The target is a heme-binding protein from Microscilla.

Target sequence: MDKKPTNQIVEQILTNIAQLLPQYLQNEANNAVAEGNVGICLISEEGQTYGKMYGSDQVKQRFFYQLAWQKASQVWITKENTGVFEQKVFNGEINERKFGIKRHDFVGWEGGQTIWVNNQALAVGFSGLRAQDDLDIVRKAVKILKD

Starting antibody Fv, numbered sequentially along each chain: VH: EVQLVQSGPELKKPGASVKVSCKASGYTITEYDMNWVRQAPGQGLEWMGWIITSEGASTYADDFKGRFVFSLDTSVSTAYLQISSLKAEDTAVYYCEREVTTANWGQGTLVTVSS VL: DIQVTQSPSSLSASVGDRVTITCITSTDIYFILNWYQQKPGKVPKLLISGASTLKPGVPSRFSGSGSGTDFTLTISSLQPEDVATYYCLQFLYLPFTFGQGTKVEIK

Structure prediction before any mutation:
Amino acid sequence: MDKKPTNQIVEQILTNIAQLLPQYLQNEANNAVAEGNVGICLISEEGQTYGKMYGSDQVKQRFFYQLAWQKASQVWITKENTGVFEQKVFNGEINERKFGIKRHDFVGWEGGQTIWVNNQALAVGFSGLRAQDDLDIVRKAVKILKD
Amino acid sequence: EVQLVQSGPELKKPGASVKVSCKASGYTITEYDMNWVRQAPGQGLEWMGWIITSEGASTYADDFKGRFVFSLDTSVSTAYLQISSLKAEDTAVYYCEREVTTANWGQGTLVTVSS
Amino acid sequence: DIQVTQSPSSLSASVGDRVTITCITSTDIYFILNWYQQKPGKVPKLLISGASTLKPGVPSRFSGSGSGTDFTLTISSLQPEDVATYYCLQFLYLPFTFGQGTKVEIK
């Protein structure tokens, strides 16, 4: 378990997400904009990046991967979930410029979080579902890995 | 069936407070974030902000920071909008809306502020 | 804040006319835009999500197009029941912003 290479663990997470997606897509709210075109970005502590796009419309896939990368990179540098960080910026609790982040980089959506695998943190961004489901699908994909 | 049922109309004087309720049924209220939208008489729609119902955290548009407070009581599946120090310009219909992609709106609550 | 400018502010057309309403945003919002209909005295109704996706139960004479900064709602053949005010909403960047609305009337 704790000896597997990070890239193997990430590949399993990406496979688990593919298996989970159909049940999330049964919810109409998850199809209102993205129509099954979703993206994930993962960044290790050392800055190694991983990613995958799912779906059939390359224009939407590209867009949602761009959002996923923005979320993952925000988590990687701030160590805060994207919804929490953005709330703190809007409430004046944190100066986003300290991190090189511009106000218009905030997309207003959750979906960026930290996960732990092999005692390593991965900053993860997911986009293309409802905000809460962008978080939940990743958490479930990681849970399946530990089972 | 998903329903959002808001509290009835309010007639208030300047300086008073009001609390508008939005009771959700047909789903678990923490599964979808809740938007609040204002419409002054004869005017357009205005996004006031939202509450992240899974965490209870709120974000407000600039014009609504201060006197406007969103809250949530999950035990009764109800979101609230509280407006303090009411002004005449707060006269409007206030809507709750479950996430912008789900097409579920409350019926609206008219708040009238008149001396 | 993202500016969303609708045009025209109002229009009057005959039954059967093709009606076009536009929204222009001050920055690229890709396709993250909704169209709403509000009939007099009623709550808003979501017609089109994601610029072009027609919601269930919405008549096929309604269509949405555009991406980036320029968006269009089209009613191919105006009907009496389409008398309403129409709004667009951008929901990519906080704060979310509505257009000012377009009032549609019958001549």

All structures and binding outcomes described here are computational predictions, not measurements.

## Step 1: VH unchanged, VL Y30N

VL Y30, in CDR-L1, rests against target F63 and hydrogen-bonds to target Q66. In the prediction, Y30N appears to impair binding severely.

The variant cannot be placed on the target with confidence, so the starting design remains the baseline. At this stage the interface may depend on contacts that the shorter asparagine cannot fully supply.

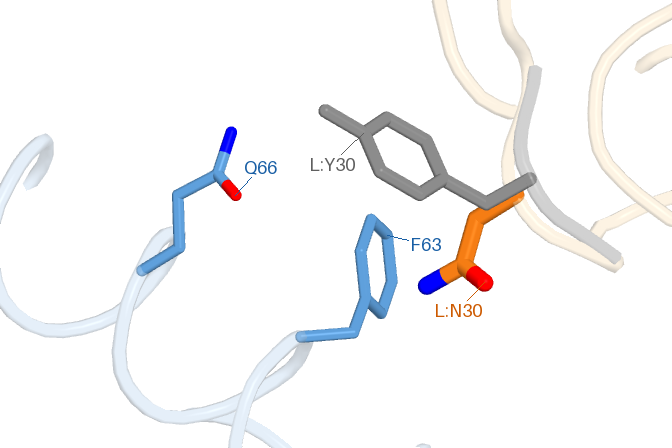
VL Y30N overlaid on the baseline pose near target F63 and Q66, with the old side chain gray, the new one orange and target residues blue. Throughout, dashed lines are the polar contacts of just the one model drawn; the description keeps to bonds found in a majority of the models.

## Step 2: VH E99S

VH E99, in CDR-H3, forms a salt bridge with target R130. Introduced into the baseline, E99S is a large setback for predicted binding.

No reliable pose emerges, and the change is dropped. Serine has neither the charge nor the reach of glutamate, which suggests that the bridge is an anchor.

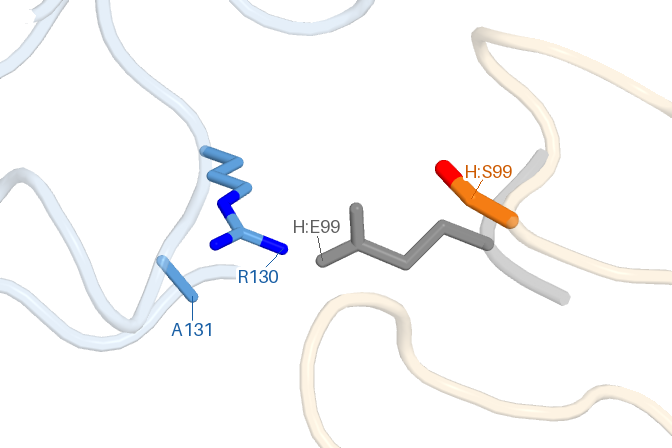
VH E99S with target R130 and A131.

## Step 3: VH I52R

VH I52, in CDR-H2, lies against target E110. I52R is predicted to be strongly beneficial for binding.

The arginine forms a salt bridge with target E86, and its positive charge probably suits this acidic patch better than a hydrocarbon does. Elsewhere, VL L92 and F96 gain contact with target G108, while VH W50 and VL F96 lose target W109. This variant becomes the baseline.

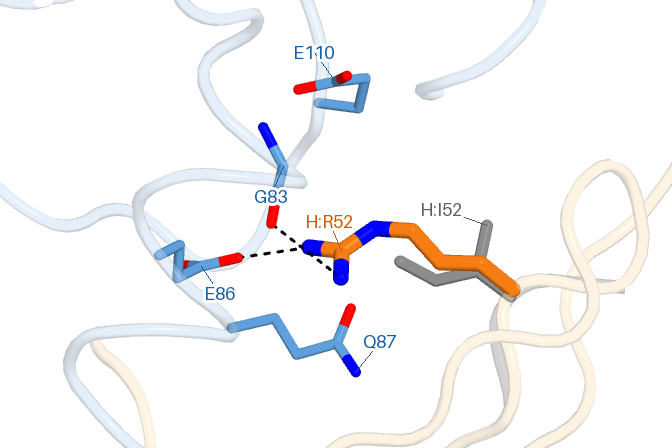
VH I52R with target G83, E86, Q87 and E110.

## Step 4: VH E31R, VL T53N and VL F96L

VH E31 (CDR-H1) hydrogen-bonds through its backbone to target R130, VL T53 (CDR-L2) hydrogen-bonds to target E35, and VL F96 (CDR-L3) touches target G108. The prediction classes the combination as affinity-enhancing.

VH R31 keeps the backbone bond and adds a salt bridge to target D133, which may offset the like charge of nearby target R130. VL N53 bonds to the backbone of target A32, and VL L96 makes no lasting contact. VH R52 also gains a bridge to target E110. No single change can take the credit, and all three carry forward.

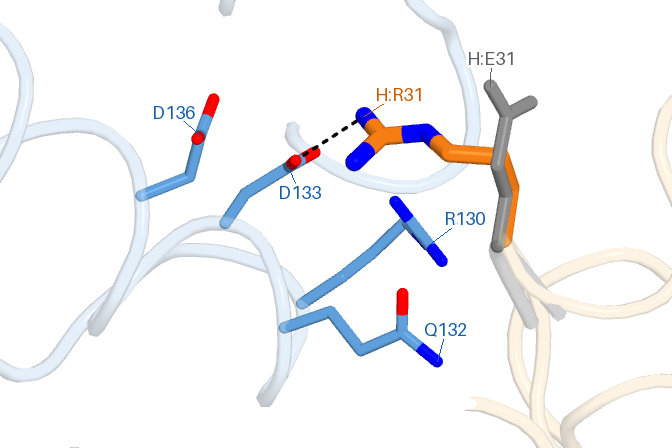
VH E31R with target R130, Q132, D133 and D136.

## Step 5: VH Y32E, VH R52V and VL L94F

VH Y32 hydrogen-bonds to target N27 and leans on R130. VH R52 engages target G83 and E110, and VL L94 sits against target F90 and G108. Together, the changes appear to weaken modelled binding greatly.

With no dependable pose, the cause is uncertain. Removing the favorable arginine is a plausible contributor, as are losing the tyrosine ring and crowding VL position 94. The baseline stands.

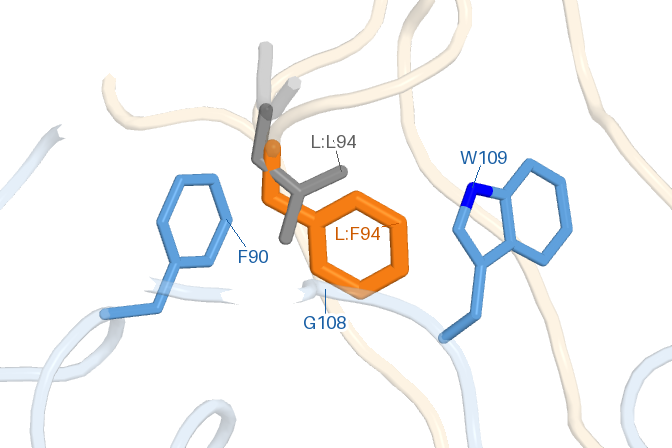
VL L94F with target F90, G108 and W109.

## Step 6: VH R52K, VH E99D and VL Y30R

VH R52 and E99 form salt bridges with target E110 and R130 respectively, and VL Y30 contacts target F63 and Q66. Introduced together, the changes are a major setback for predicted binding.

The complex is not confidently modelled, and the set is discarded. Both VH changes keep their charge but shorten the side chain, which could strain the bridges. The loss of the VL ring may matter as well.

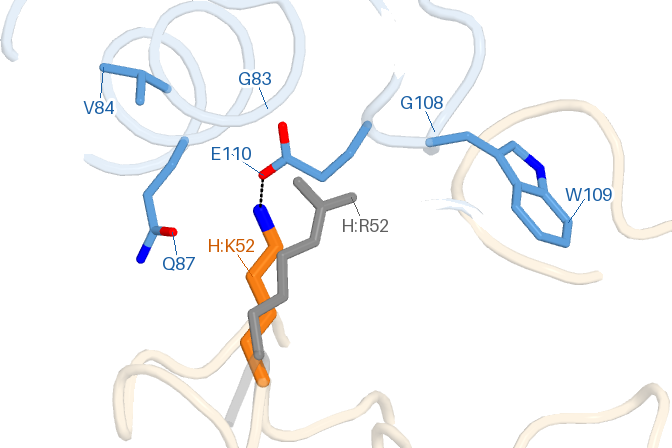
VH R52K with target G83, V84, Q87 and E110.

## Step 7: VL G50D

VL G50, in CDR-L2, only grazes target A32 and V33. Applied to the baseline, G50D is predicted to be highly detrimental to binding.

No convincing pose results. Glycine probably leaves room for the target to approach, whereas aspartate would push bulk and charge toward nonpolar residues. The glycine stays.

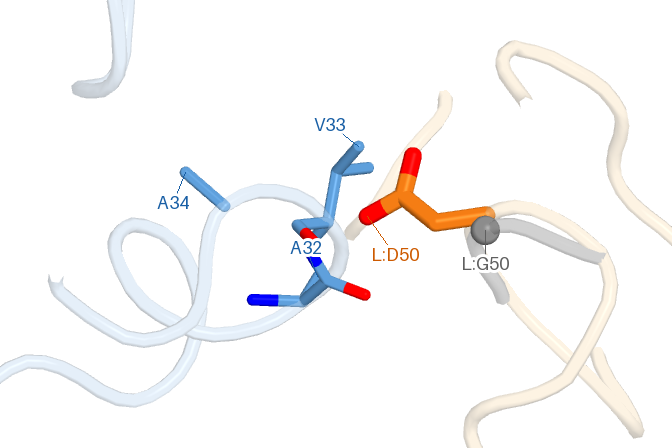
VL G50D overlaid on the baseline pose near target A32, V33 and A34.

## Step 8: VH S58F, VH E99R and VL F91W

The backbone of VH S58 bonds to target Q87 and N91, and VH E99 pairs with target R130. VL F91 nestles against target V33 and W109, with a backbone bond to the latter. This variant is classed as sharply reducing predicted affinity.

It has no trustworthy pose and is set aside. E99R would place a positive charge beside target R130, a likely liability, though the two larger aromatic residues could also contribute.

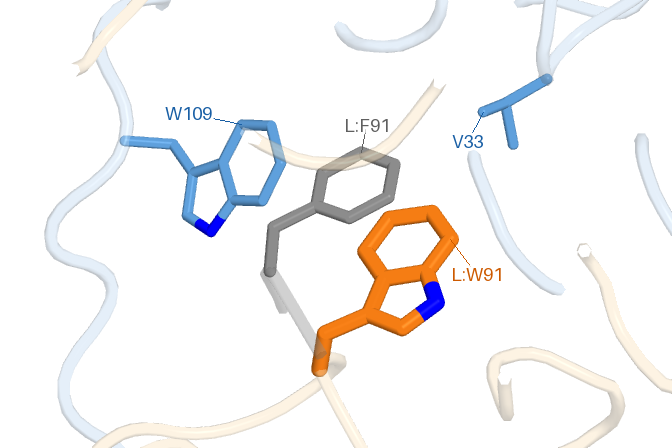
VL F91W with target V33 and W109.

## Step 9: VH E99D, VL L92I and VL P95K

VH E99 bridges to target R130. In CDR-L3, VL L92 touches target F63 and L67, and VL P95 touches target F90. The changes appear to impair computed binding heavily.

The binder's placement is unresolved, and nothing carries forward. Aspartate may be too short for the bridge, but the VL changes could equally reshape their loop.

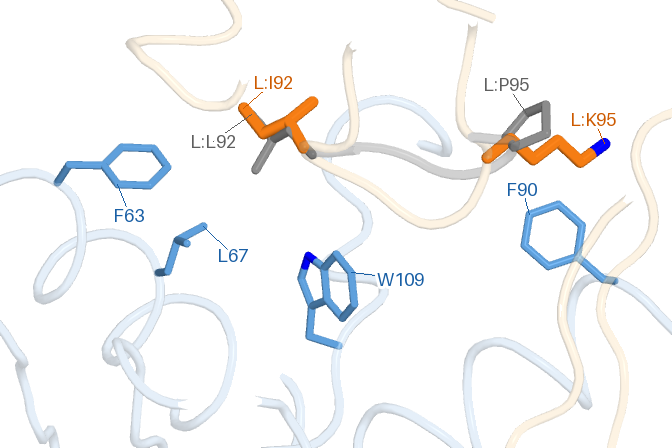
VL L92I and P95K with target F63, L67, F90 and W109.

## Step 10: VH E55Y

VH E55, in CDR-H2, holds its negative charge close to target E110. Introduced alone, E55Y is an improvement for predicted binding.

The tyrosine lies against target V84 and E110 and hydrogen-bonds to E110, while the backbone of VH Y60 gains a bond to target N91. The benefit probably comes from replacing repulsion with a neutral ring that can donate a hydrogen bond. E55Y joins the baseline.

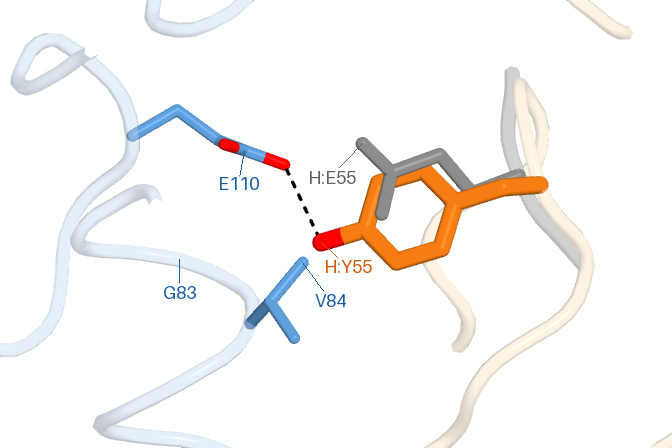
VH E55Y with target G83, V84 and E110.

## Step 11: VH S58A, VL F31L and VL Y93K

VH S58 makes backbone bonds to target Q87 and N91. VL F31 fits among target V33, K60, F63 and F64, and VL Y93 brushes target H104, F106 and V107. The set is predicted to be very detrimental to binding.

No pose is reliable, and the baseline is kept. Leucine may underfill the largely hydrophobic site around VL position 31, but its effect cannot be separated from the others.

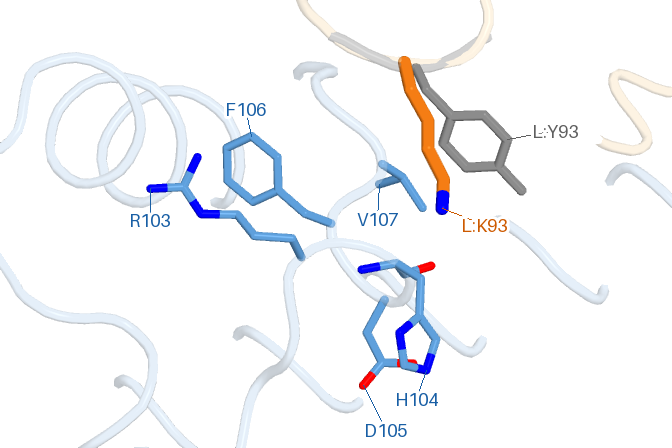
VL Y93K overlaid on the baseline pose near target R103, H104, D105, F106 and V107.

## Step 12: VH S54N, VH A57L and VL K55R

In CDR-H2, VH S54 and A57 make only glancing contact with target Q132 and Q87 respectively. VL K55, in CDR-L2, forms a salt bridge with target E28. The computed verdict on the three changes is affinity-enhancing.

VH N54 now presses against target Q132, and VH L57 against target V84 and Q87. VL R55 keeps the bridge and also lies along target E28 and A32. Meanwhile VH R52 shifts its bridge from target E110 to E86, which VH W50 also engages. Fuller packing by the larger side chains plausibly outweighs lost backbone bonds at VH S58 and Y60. All three changes enter the baseline.

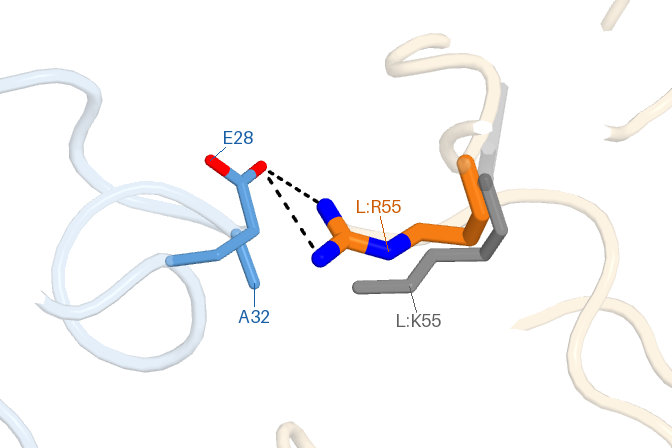
VL K55R with target E28 and A32.

## Step 13: VH S58A, VH A103G and VL Y30N

VH S58 bonds through its backbone to target N91, VH A103 has no persistent contact, and VL Y30 now touches only target F63. The changes appear to have essentially no effect on predicted binding.

VH A58 makes backbone bonds to target Q87 and N91, VH G103 stays out of contact, and VL N30 still reaches target F63. The contrast with step 1 suggests that context matters: the tyrosine's bond to target Q66 is already gone, and the improved interface or the accompanying changes may compensate. The baseline is unchanged.

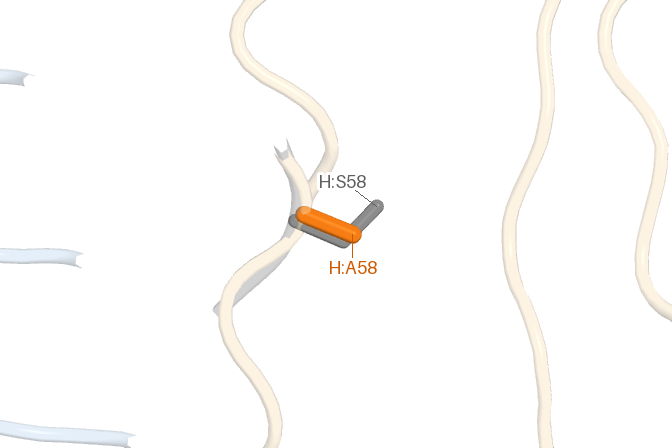
VH S58A, with no target residue near enough to show.

## Step 14: VH Y32D, VH Y55F and VL R55I

VH Y32 contacts target N27 and R130. VH Y55 hydrogen-bonds to target N81 and E110 and covers G83 and V84, while VL R55 bridges to target E28 and touches A32. Introduced together, the changes are a large setback for expected binding.

VH D32 forms a salt bridge with target R130, but VH E99 loses its own. VH F55 scarcely reaches target E110, and VL I55 has no stable contact. Competition for target R130, the missing hydroxyl and the lost VL charge could each contribute. None is kept.

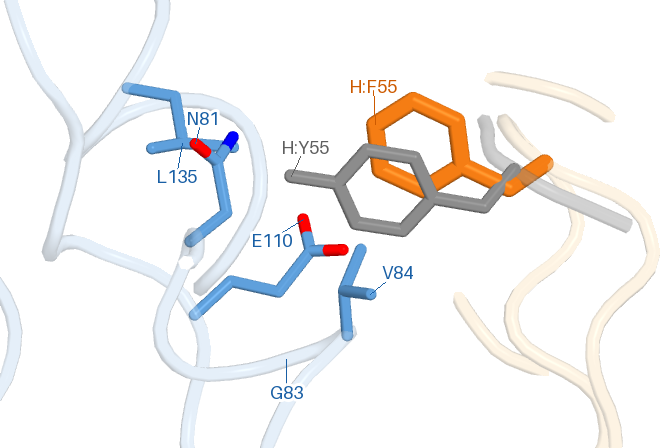
VH Y55F with target N81, G83, V84, E110 and L135.

## Step 15: VL F31M

VL F31, in CDR-L1, is surrounded by target V33, K60, F63 and F64. Applied to the baseline, F31M is predicted to be detrimental to binding.

Methionine keeps the hydrophobic neighbors but loses target K60, and elsewhere VH Y55 loses its hydrogen bond to target E110. A flat, rigid ring probably fills this site better than a flexible chain. The phenylalanine stays.

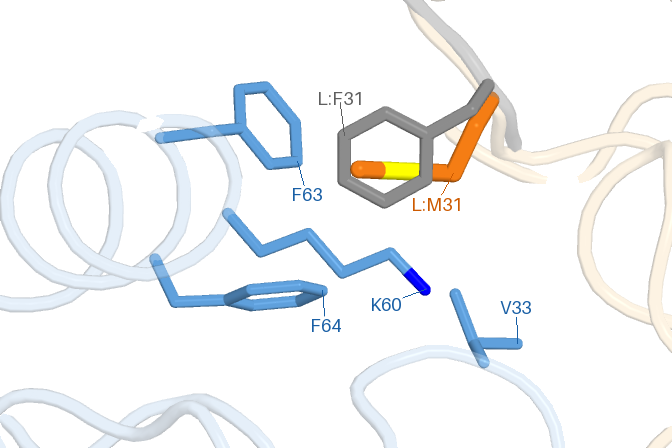
VL F31M with target V33, K60, F63 and F64.

## The resulting design

The best design is the baseline from step 12, predicted to bind far better than the start. It carries VH E31R, I52R, S54N, E55Y and A57L, with VL T53N, K55R and F96L.

Final sequence: VH: EVQLVQSGPELKKPGASVKVSCKASGYTITRYDMNWVRQAPGQGLEWMGWIRTNYGLSTYADDFKGRFVFSLDTSVSTAYLQISSLKAEDTAVYYCEREVTTANWGQGTLVTVSS VL: DIQVTQSPSSLSASVGDRVTITCITSTDIYFILNWYQQKPGKVPKLLISGASNLRPGVPSRFSGSGSGTDFTLTISSLQPEDVATYYCLQFLYLPLTFGQGTKVEIK

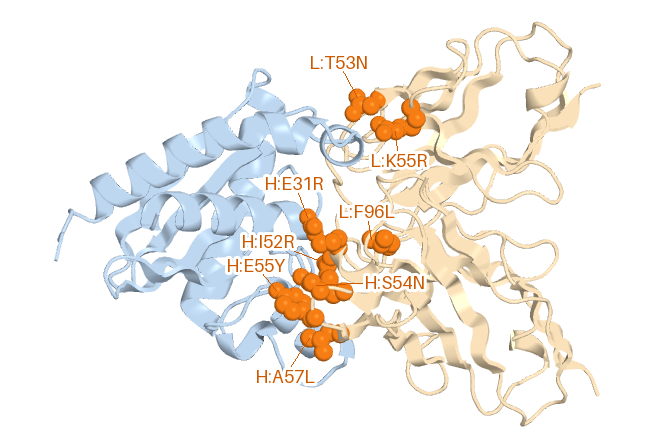
The final complex, with the target pale blue, the binder pale orange and side chains that differ from the start as orange spheres.

## What this target wants

The predictions favor charge complementarity in VH: glutamate at position 99 facing target R130, and arginine at position 52 facing target E86 and E110. Beside that acidic patch, VH position 55 does better with tyrosine than with another acid. In VL, they favor phenylalanine at position 31 against target V33, F63 and F64, and glycine at position 50, where space seems tight. Each of these preferences rests on a single change.

Evidence from combined changes is less specific. It supports arginine at VH 31 and VL 55, tyrosine at VH 32, fuller side chains at VH 54 and 57, and leaving VL 91 to 95 intact.

The predictions argue against removing the charge at VH 99, placing an acid at VH 55 or VL 50, and giving up the ring at VL 31. A rival acid near target R130 is also suspect, and shrinking VL Y30 is risky because its predicted cost depends on the rest of the design.